An aspartate in a surface loop of the target, with a second aspartate two positions along, gives this site its character: acid within easy reach of a binder. The target is a glutaredoxin family protein from Actinomycetes. Glutaredoxins are small proteins known for thiol-disulfide chemistry. The binder is a nanobody, which reaches its target mainly through three loops, CDR1, CDR2 and CDR3. Every structure and every outcome described here is computed; nothing has been measured in an assay.

Target: MAWAPAGRLAVVTREGCQLCVVALETVRRVAAEHDLDVEVVDVDRDPELLARYSEEVPVTFVDGAQHDYWRVDETRLRAALERS
Starting nanobody: QVQLVETGGGLVQAGGSLRLSCAASGRTSRIAPMAWFRQAPGTEREFVALIAWAGVTVYADSVKGRFVISRDNDKNMAYLQMNSLKSEDTAIYYCGAMIPYGGGLSSDEEEYDYWGQGTQVTVSS

Structure prediction before any mutation:
């Protein structure tokens, strides 16, 4: 079956990506405030993900929808989780 | 730390309908995909349907067009509406829930972290 976010928060990442490290730190900090796990997926381990997201990593999903790519604003992320 | 309780099972005539409910309690903020599996005597537990937090659904081919899975995230409930029931649908139906670690959605029972005790569905001819 094609990949889709299973939970509330997912980040599509790449190994060795500094923007990904920074984005994940922000997402994980906000996730902890909401008692949420972060679904972390390696874009290079799935050909479908690579085709869809390779130029956009890191890609953040909130409640099944693409929220941000490259950088994550902590305030906007909190607002998105609280709107749901 | 998550408990799942199925309700709604029973005896129903072929061609009839039944609605199963699954209530999740405990630390439910950590679970997201919820699913129904079923098991008839002498068989392996079989995937029926799943639903992600945001409503993406996957169905087994044998139930497509007849069964509808849905969820209410505010109440931590999942539902399985079963229509046009056949004798082959007779089984114990189990609710499962999964912590989304990064593997995405799965129809494999081994990926599900929590299970209910099951509810019997019996379809008579």
């Amino acid at each position: 079956m094609a990949w889709a976010p299973a939970g509330r928060l997912a980040v599509v990442t790449r190994e060795g990506c500094q923007l990904c490290v920074v984005a994940l730190e922000t997402v994980r900090r906000v996730a902890a405030e909401h008692d949420l796990d972060v679904e972390v997926v390696d874009v290079d381990r799935d050909p479908e993900l690579l085709a869809r997201y390779s130029e956009e990593v890191p890609v953040t999903f909130v409640d099944g929808a693409q929220h941000d790519y490259w950088r994550v604003d902590e305030t906007r992320l909190r607002a998105a989780l609280e709107r749901s | 730390q998550v408990q799942l309780v199925e309700t709604g099972g029973g005896l129903v005539q072929a061609g009839g309908s039944l609605r199963l409910s699954c209530a999740a309690s405990g630390r439910t903020s950590r679970i997201a995909p919820m699913a129904w599996f079923r098991q008839a005597p002498g068989t392996e537990r079989e995937f029926v349907a799943l639903i992600a937090w945001a409503g993406v659904t996957v169905y087994a081919d044998s139930v497509k067009g007849r069964f509808v899975i849905s969820r209410d995230n505010d109440k931590n409930m999942a539902y399985l509406q079963m229509n046009s029931l056949k004798s082959e649908d007779t089984a114990i139906y189990y609710c499962g829930a999964m912590i989304p670690y990064g593997g995405g959605l799965s129809s494999d029972e081994e990926e599900y972290d929590y299970w209910g005790q099951g509810t019997q569905v019996t379809v008579s001819s």

Residues are numbered sequentially along each chain. The two acids are D35 and D37 of the target. In the starting model, the binder's CDR1 supplies R27, which forms a salt bridge with D35, and R30, which forms one with D37. S29 hydrogen-bonds to D35. In CDR2, W53 lies against the target's G7, R8 and D63 and pairs backbone to backbone with A6. Each mutant below is compared with the incumbent, the best design so far.

Problem: What happens if CDR3 brings a charge to D37? The changes are I99R and, in CDR2, L50V. I99 rests against the target's D37, while L50 has no steady contact.

Solution: The mutant ranks better and becomes the incumbent. R99 now forms a salt bridge with D37, and the binder's R30 adds a salt bridge to D35. V50 still touches nothing steadily. Placing a positive charge beside an acid is the likely reason, though the two changes were not separated.

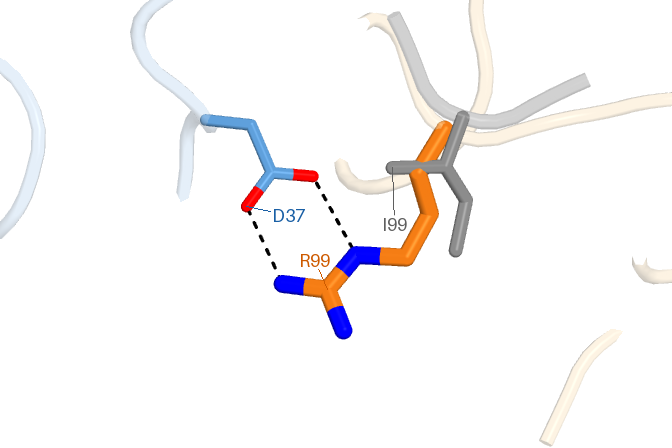
I99R beside the target's D37, with the old side chain in gray, the new one in orange and the target in blue. Only one of the repeated predictions is pictured each time, with dashes for its possible hydrogen bonds; only those that persist from model to model count as bonds in the text.

Problem: Can CDR1 carry larger aromatic side chains? The changes are S29Y and P33F. S29 hydrogen-bonds to D35, both to its backbone and to its side chain, and P33 lies against the target's A6.

Solution: The predicted effect is strongly negative, and the incumbent stays. The model no longer settles on a trustworthy placement, so there are no new contacts to read. Bulk where small residues fitted is a plausible cause, but the pair cannot be split.

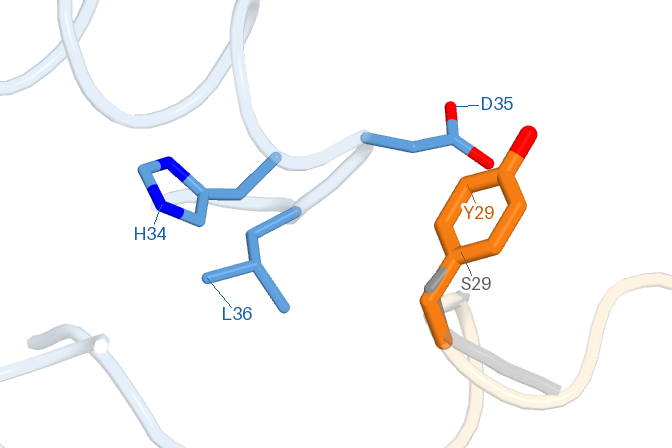
S29Y laid onto the earlier design's pose, near the target's H34, D35 and L36.

Problem: Does CDR3 need its proline? The only change is P100A. P100 rests against the target's G7, D37 and E39.

Solution: The mutant comes out ahead in the prediction and is the new incumbent. A100 keeps only E39, yet its neighbours gain: R99 now also lies against D37, and the backbone of G104 hydrogen-bonds to E39. The smaller side chain may let those neighbours sit closer.

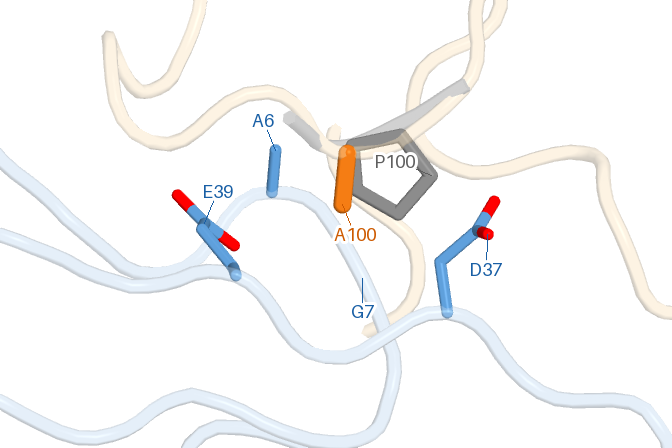
P100A with the target's A6, G7, D37 and E39.

Problem: Is there room for one more carbon at the edge of CDR2? The change is V58I. V58 lies against the target's M1.

Solution: The prediction is level, and the incumbent stays. I58 still rests on M1, while G104's backbone hydrogen bond to E39 disappears. The two side chains are so alike in size and greasiness that a tie is unsurprising.

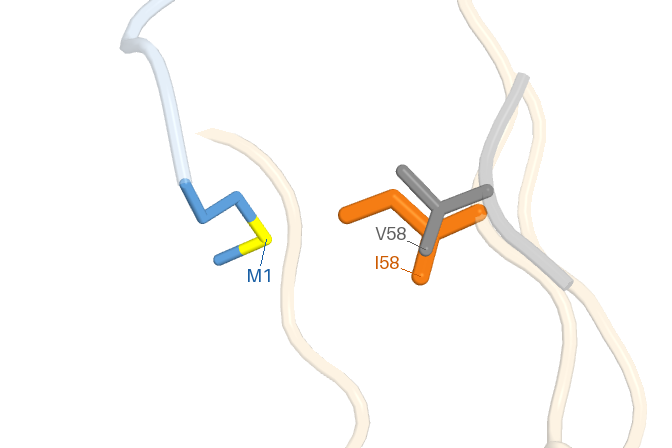
V58I against the target's M1.

Problem: Can a side chain be added where CDR3 has none? The change is G102D. G102 meets the target through its backbone, which hydrogen-bonds to R45.

Solution: The modelled interface neither improves nor deteriorates overall, so the incumbent stays. D102 keeps the backbone bond to R45, but its side chain finds no listed partner, and A100 loses its contact with E39. With nothing new to hold, the acid probably adds little here.

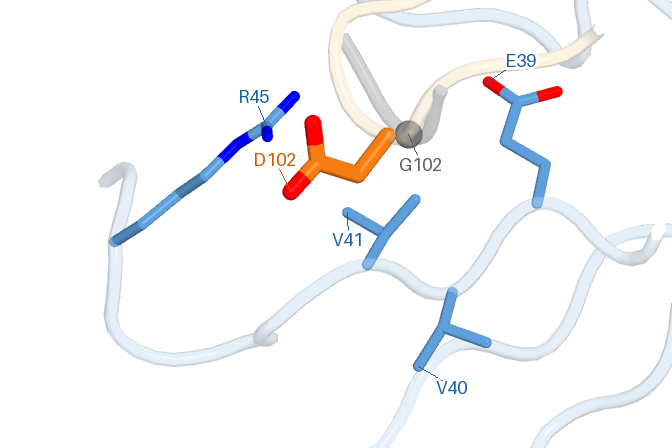
G102D near the target's E39, V40, V41 and R45.

Problem: How does the site take a broad swap across all three loops? The changes are R30H, V58A, R99W and G102L. R30 forms salt bridges with D35 and D37, R99 forms one with D37, V58 rests on M1, and G102 bonds to R45 through its backbone.

Solution: The mutant ranks far worse, with no dependable placement, and the incumbent stays. Histidine is mostly uncharged at neutral pH and tryptophan carries no charge, so weaker attraction to the two aspartates is a likely contributor. Four changes at once leave the blame shared.

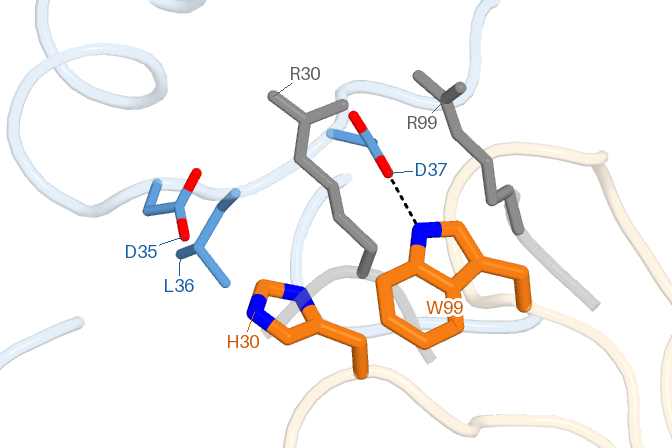
R30H and R99W facing the target's D35, L36 and D37.

Problem: Can two of the arginines be traded away? The changes are R27H in CDR1 and R99A in CDR3. R27 forms a salt bridge with the target's D35, and R99 forms one with D37.

Solution: This is expected to hurt badly, and the incumbent stays. H27 still touches D35 and hydrogen-bonds to it, but A99 only grazes D37. R30 picks up contacts with L36 and D37, while A100 loses E39. Both original salt bridges are gone, which probably outweighs the gains.

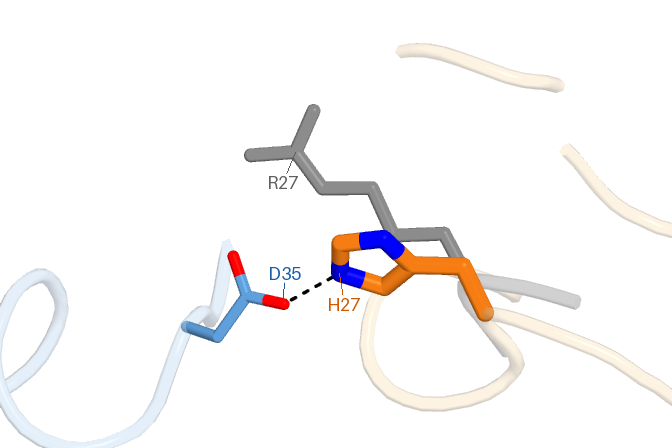
R27H beside the target's D35.

Problem: What if charge moves from the aspartates to the CDR2 tryptophan's position? The changes are R30F, W53R and R99I. R30 and R99 serve D35 and D37 as before. W53 covers the target's G7, R8 and D63 and pairs with A6 through its backbone.

Solution: The predicted effect is heavily negative, no reliable placement emerges, and the incumbent stays. Two positive charges leave the acids, and a third arrives where the target has its own arginine, R8. Either could contribute; the mutant cannot say which.

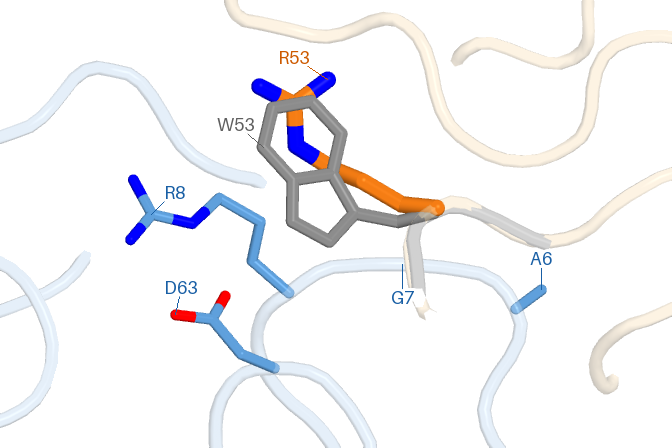
W53R laid onto the earlier design's pose, near the target's A6, G7, R8 and D63.

Problem: Do a polar touch in CDR1 and a greasy one in CDR3 suit the site? The changes are A32S and R99V. A32 lies against the target's A6, and R99 holds D37 by a salt bridge.

Solution: The mutant falls far behind in the prediction, again without a pose to trust, and the incumbent stays. Valine cannot answer D37's charge, a likely part of the loss. What serine does alone remains unknown.

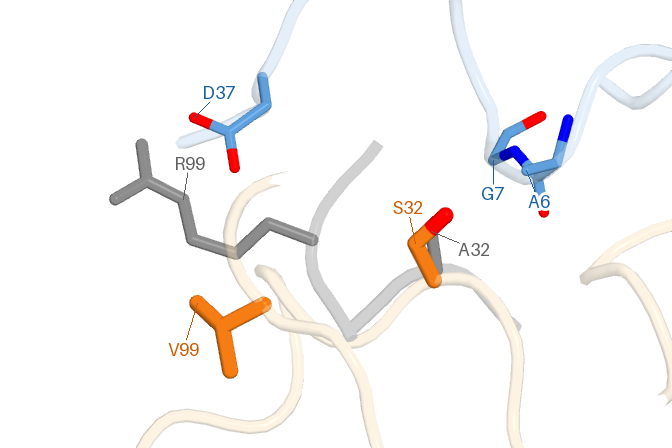
A32S and R99V near the target's A6, G7 and D37.

Problem: Would a different pair of large, greasy residues fit CDR1? The changes are S29I and P33W. S29 hydrogen-bonds to D35, and P33 rests on A6.

Solution: The mutant ranks far worse, the model finds no convincing placement, and the incumbent stays. Isoleucine cannot make the serine side chain's hydrogen bonds, and tryptophan is much bulkier than proline. Either may matter.

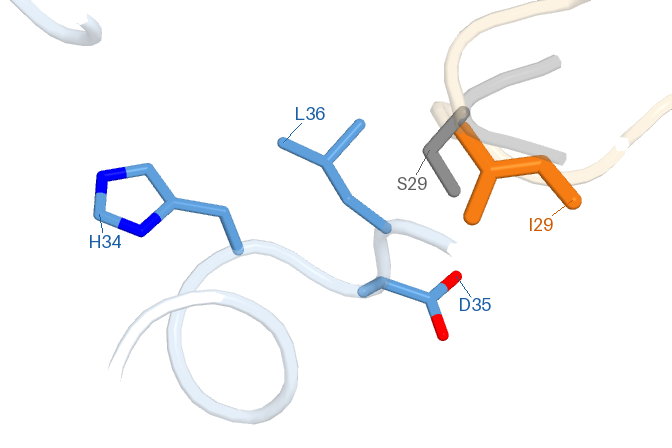
S29I laid onto the earlier design's pose, near the target's H34, D35 and L36.

Problem: What do three small residues do together? The changes are P33A, G102S and S107T. P33 lies against A6, G102 bonds to R45 through its backbone, and S107 has no steady contact.

Solution: The mutant ranks better, and all three changes carry forward in the new incumbent. A33 merely skims A6, S102 keeps the backbone bond, and T107 still touches nothing steadily. The contacts do not explain the gain.

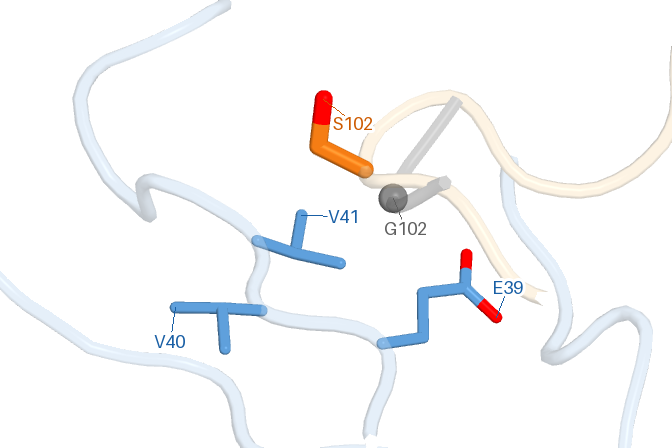
G102S near the target's E39, V40 and V41.

Problem: Can the loops lose side chains and gain stiffness? The changes are R30P, R99G, G104A and L105I. R30 and R99 form salt bridges with the aspartates, G104 bonds to E39 through its backbone, and L105 rests on M1 and A6.

Solution: The modelled interface deteriorates sharply, to the point of having no credible pose, and the incumbent stays. Losing both charges facing D35 and D37 is a likely cause, although the other two changes may add to it.

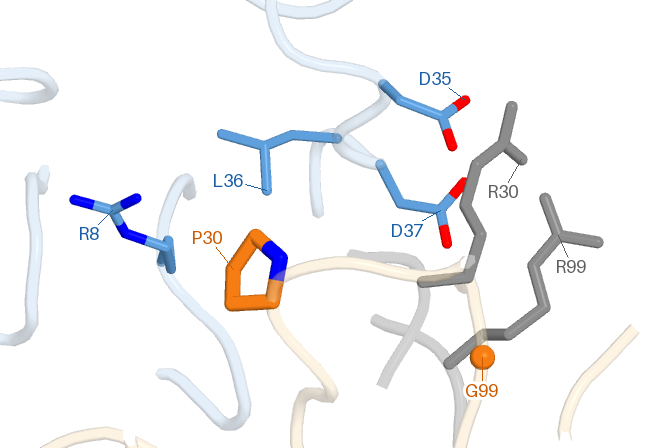
R30P and R99G laid onto the earlier design's pose, near the target's R8, D35, L36 and D37.

Problem: Does it matter which positive residue sits in CDR1? The only change is R30K. R30 forms salt bridges with D35 and D37, and its side chain hydrogen-bonds to D35's backbone.

Solution: The prediction barely moves, and the incumbent stays. K30 keeps both salt bridges and rests against both acids, but gives up the hydrogen bond. Keeping the charge is probably what keeps the rank.

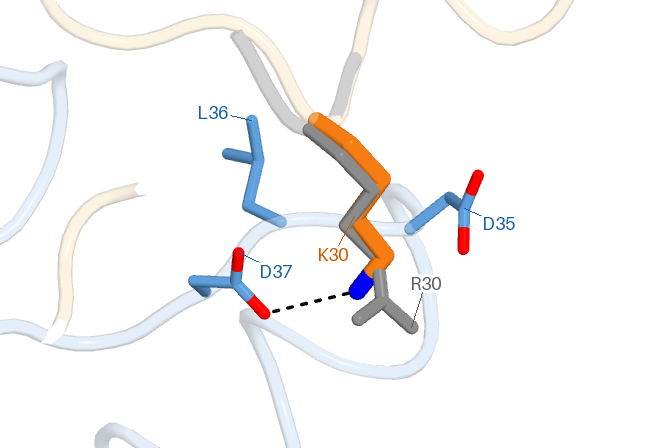
R30K facing the target's D35, L36 and D37.

Problem: Can a short polar residue stand in for R99? The changes are R99S and Y101F, both in CDR3. R99 forms a salt bridge with D37, and Y101 grazes E39.

Solution: The mutant ranks worse, and the incumbent stays. S99 hardly reaches D37, and F101 has no steady contact. R30 and A100 now lean on D37, but S102's backbone loses R45. Serine is polar but short and uncharged, a likely weakness here.

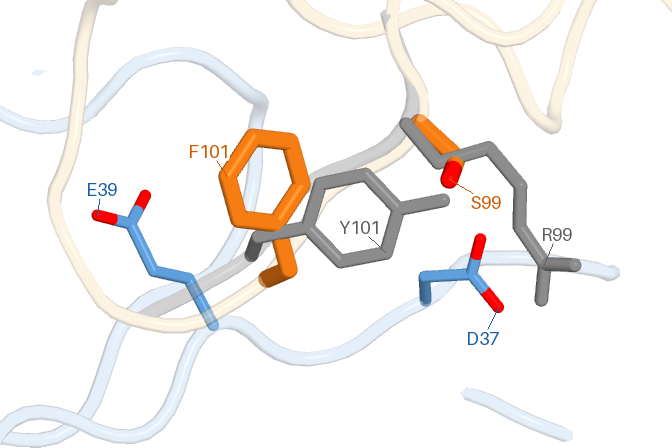
R99S and Y101F near the target's D37 and E39.

Problem: Would larger side chains reach more of the target? The changes are A54L and V56K in CDR2, with Y101N and G103R in CDR3. V56 rests on A4. A54 skims D63 and G64, Y101 skims E39, and G103 skims W3, E39 and R45.

Solution: The mutant comes out far behind in the prediction, and the incumbent stays. L54 now lies against D63 and G64, and K56 adds a hydrogen bond to A2's backbone. N101 still only skims E39, R103 grazes W3 and R45, and L105 loses A6. Two like charges, R103 and the target's R45, may repel, but no single change can be blamed.

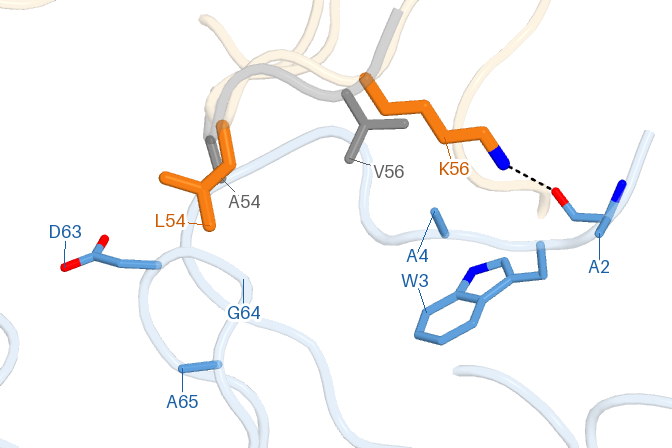
A54L and V56K near the target's A2, W3, A4, D63, G64 and A65.

Problem: Can CDR3 be refilled with a proline and longer side chains? The changes are A100P, G103Q and L105M. A100 rests on E39, G103 grazes W3, E39 and R45, and L105 covers M1 and A6.

Solution: The mutant ranks worse, and the incumbent stays. P100 touches both D37 and E39, and Q103 still only grazes its neighbours. M105 keeps A6 but loses M1, while R99 no longer rests against D37. Proline's extra bulk may crowd R99, though the other changes could share the cost.

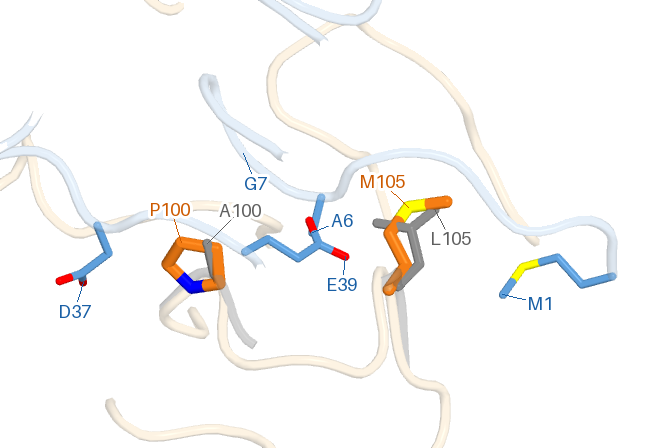
L105M and A100P near the target's M1, A6, G7, D37 and E39.

Problem: What do a lysine in CDR1 and an acid in CDR3 do together? The changes are R30K, V50L, Y101H and S102D. R30 forms salt bridges with D35 and D37, V50 touches nothing steadily, Y101 skims E39, and S102 bonds to R45 through its backbone.

Solution: The mutant ranks better and becomes the incumbent. K30 keeps both salt bridges. D102 keeps the backbone bond and adds a side-chain hydrogen bond to V40's backbone, a likely help. H101 still skims E39, L50 stays idle, A100 shifts from E39 to D37, and G104's bond to E39 is lost. The gain belongs to the group.

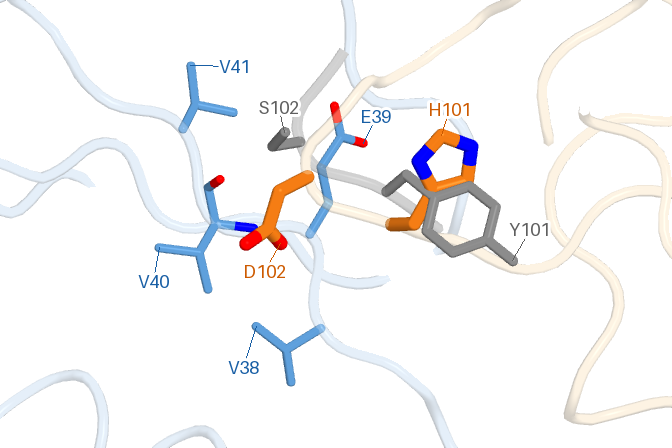
S102D and Y101H near the target's V38, E39, V40 and V41.

Problem: How much does the valine in CDR2 contribute? The only change is V56A. V56 rests on the target's A4.

Solution: The mutant ranks level, and the incumbent stays. A56 just brushes A4. The valine's extra bulk apparently buys little here.

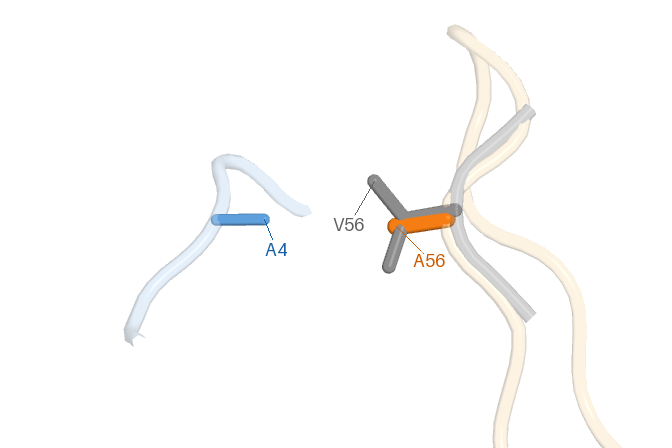
V56A beside the target's A4.

Problem: Can CDR1 hold the acids without a charge at position 30? The changes are S29T, K30Q, G104A and L105M. S29 hydrogen-bonds to D35, K30 forms salt bridges with D35 and D37, G104 grazes E39, and L105 rests on A6.

Solution: The mutant is expected to hurt, and the incumbent stays. T29 keeps every contact of S29. Q30 hydrogen-bonds to D35 but loses D37 and both salt bridges, A104 grazes W3 and E39, M105 covers A4 and A6, and A100 regains E39. The missing charge is a likely factor.

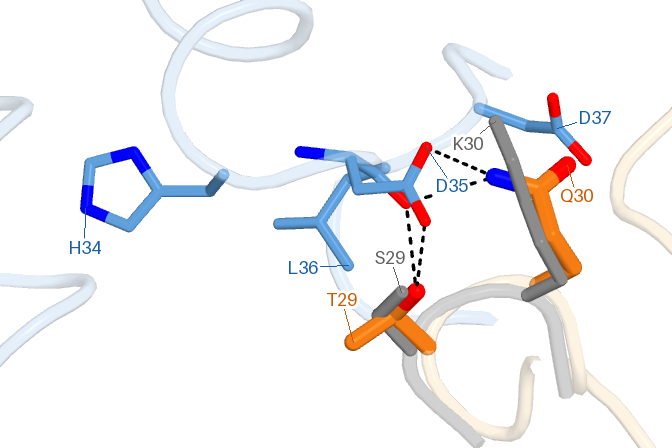
S29T and K30Q near the target's H34, D35, L36 and D37.

The overall best is the mutant that brought in R30K, V50L, Y101H and S102D, on top of the earlier gains. It is predicted to rank far better than the starting design.

Final design: QVQLVETGGGLVQAGGSLRLSCAASGRTSKIAAMAWFRQAPGTEREFVALIAWAGVTVYADSVKGRFVISRDNDKNMAYLQMNSLKSEDTAIYYCGAMRAHDGGLSTDEEEYDYWGQGTQVTVSS

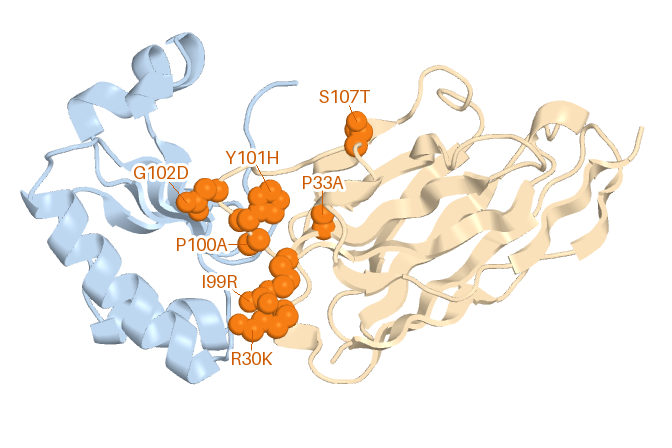
The whole final complex, with the target in pale blue, the binder in pale orange and the side chains that differ from the start as orange spheres.

Above all, the predictions favor positive charge facing the target's D35 and D37. At position 30, arginine and lysine are interchangeable when tested alone, while every mutant with histidine, phenylalanine, proline or glutamine there loses. At 99, arginine arrives with a gain, and every mutant that removes it falls behind, whether the replacement is greasy, small or polar. R27 fits the same pattern, though it was changed only once, alongside R99. Those losses all came in combinations, so the size of each residue's share is uncertain.

Next to the charges, the site seems to want small residues. S29 suits D35 with its hydrogen bonds, and threonine can copy them. Large residues at 29 and 33 fail together, while alanine at 33 sits in a winning group. At 100, alanine beats proline in a clean test. At 102, aspartate alone changes nothing, yet it belongs to a winning group in which it bonds to V40.

W53, A32 and L105 cover the stretch around A6, and the mutants that alter them lose, always with other changes alongside. Positions 56 and 58 are more forgiving: alanine at 56 and isoleucine at 58 leave the ranking level. The predictions therefore favor keeping the positive charges and the tryptophan, avoiding bulk in CDR1, and testing changes singly wherever a group has hidden the cause.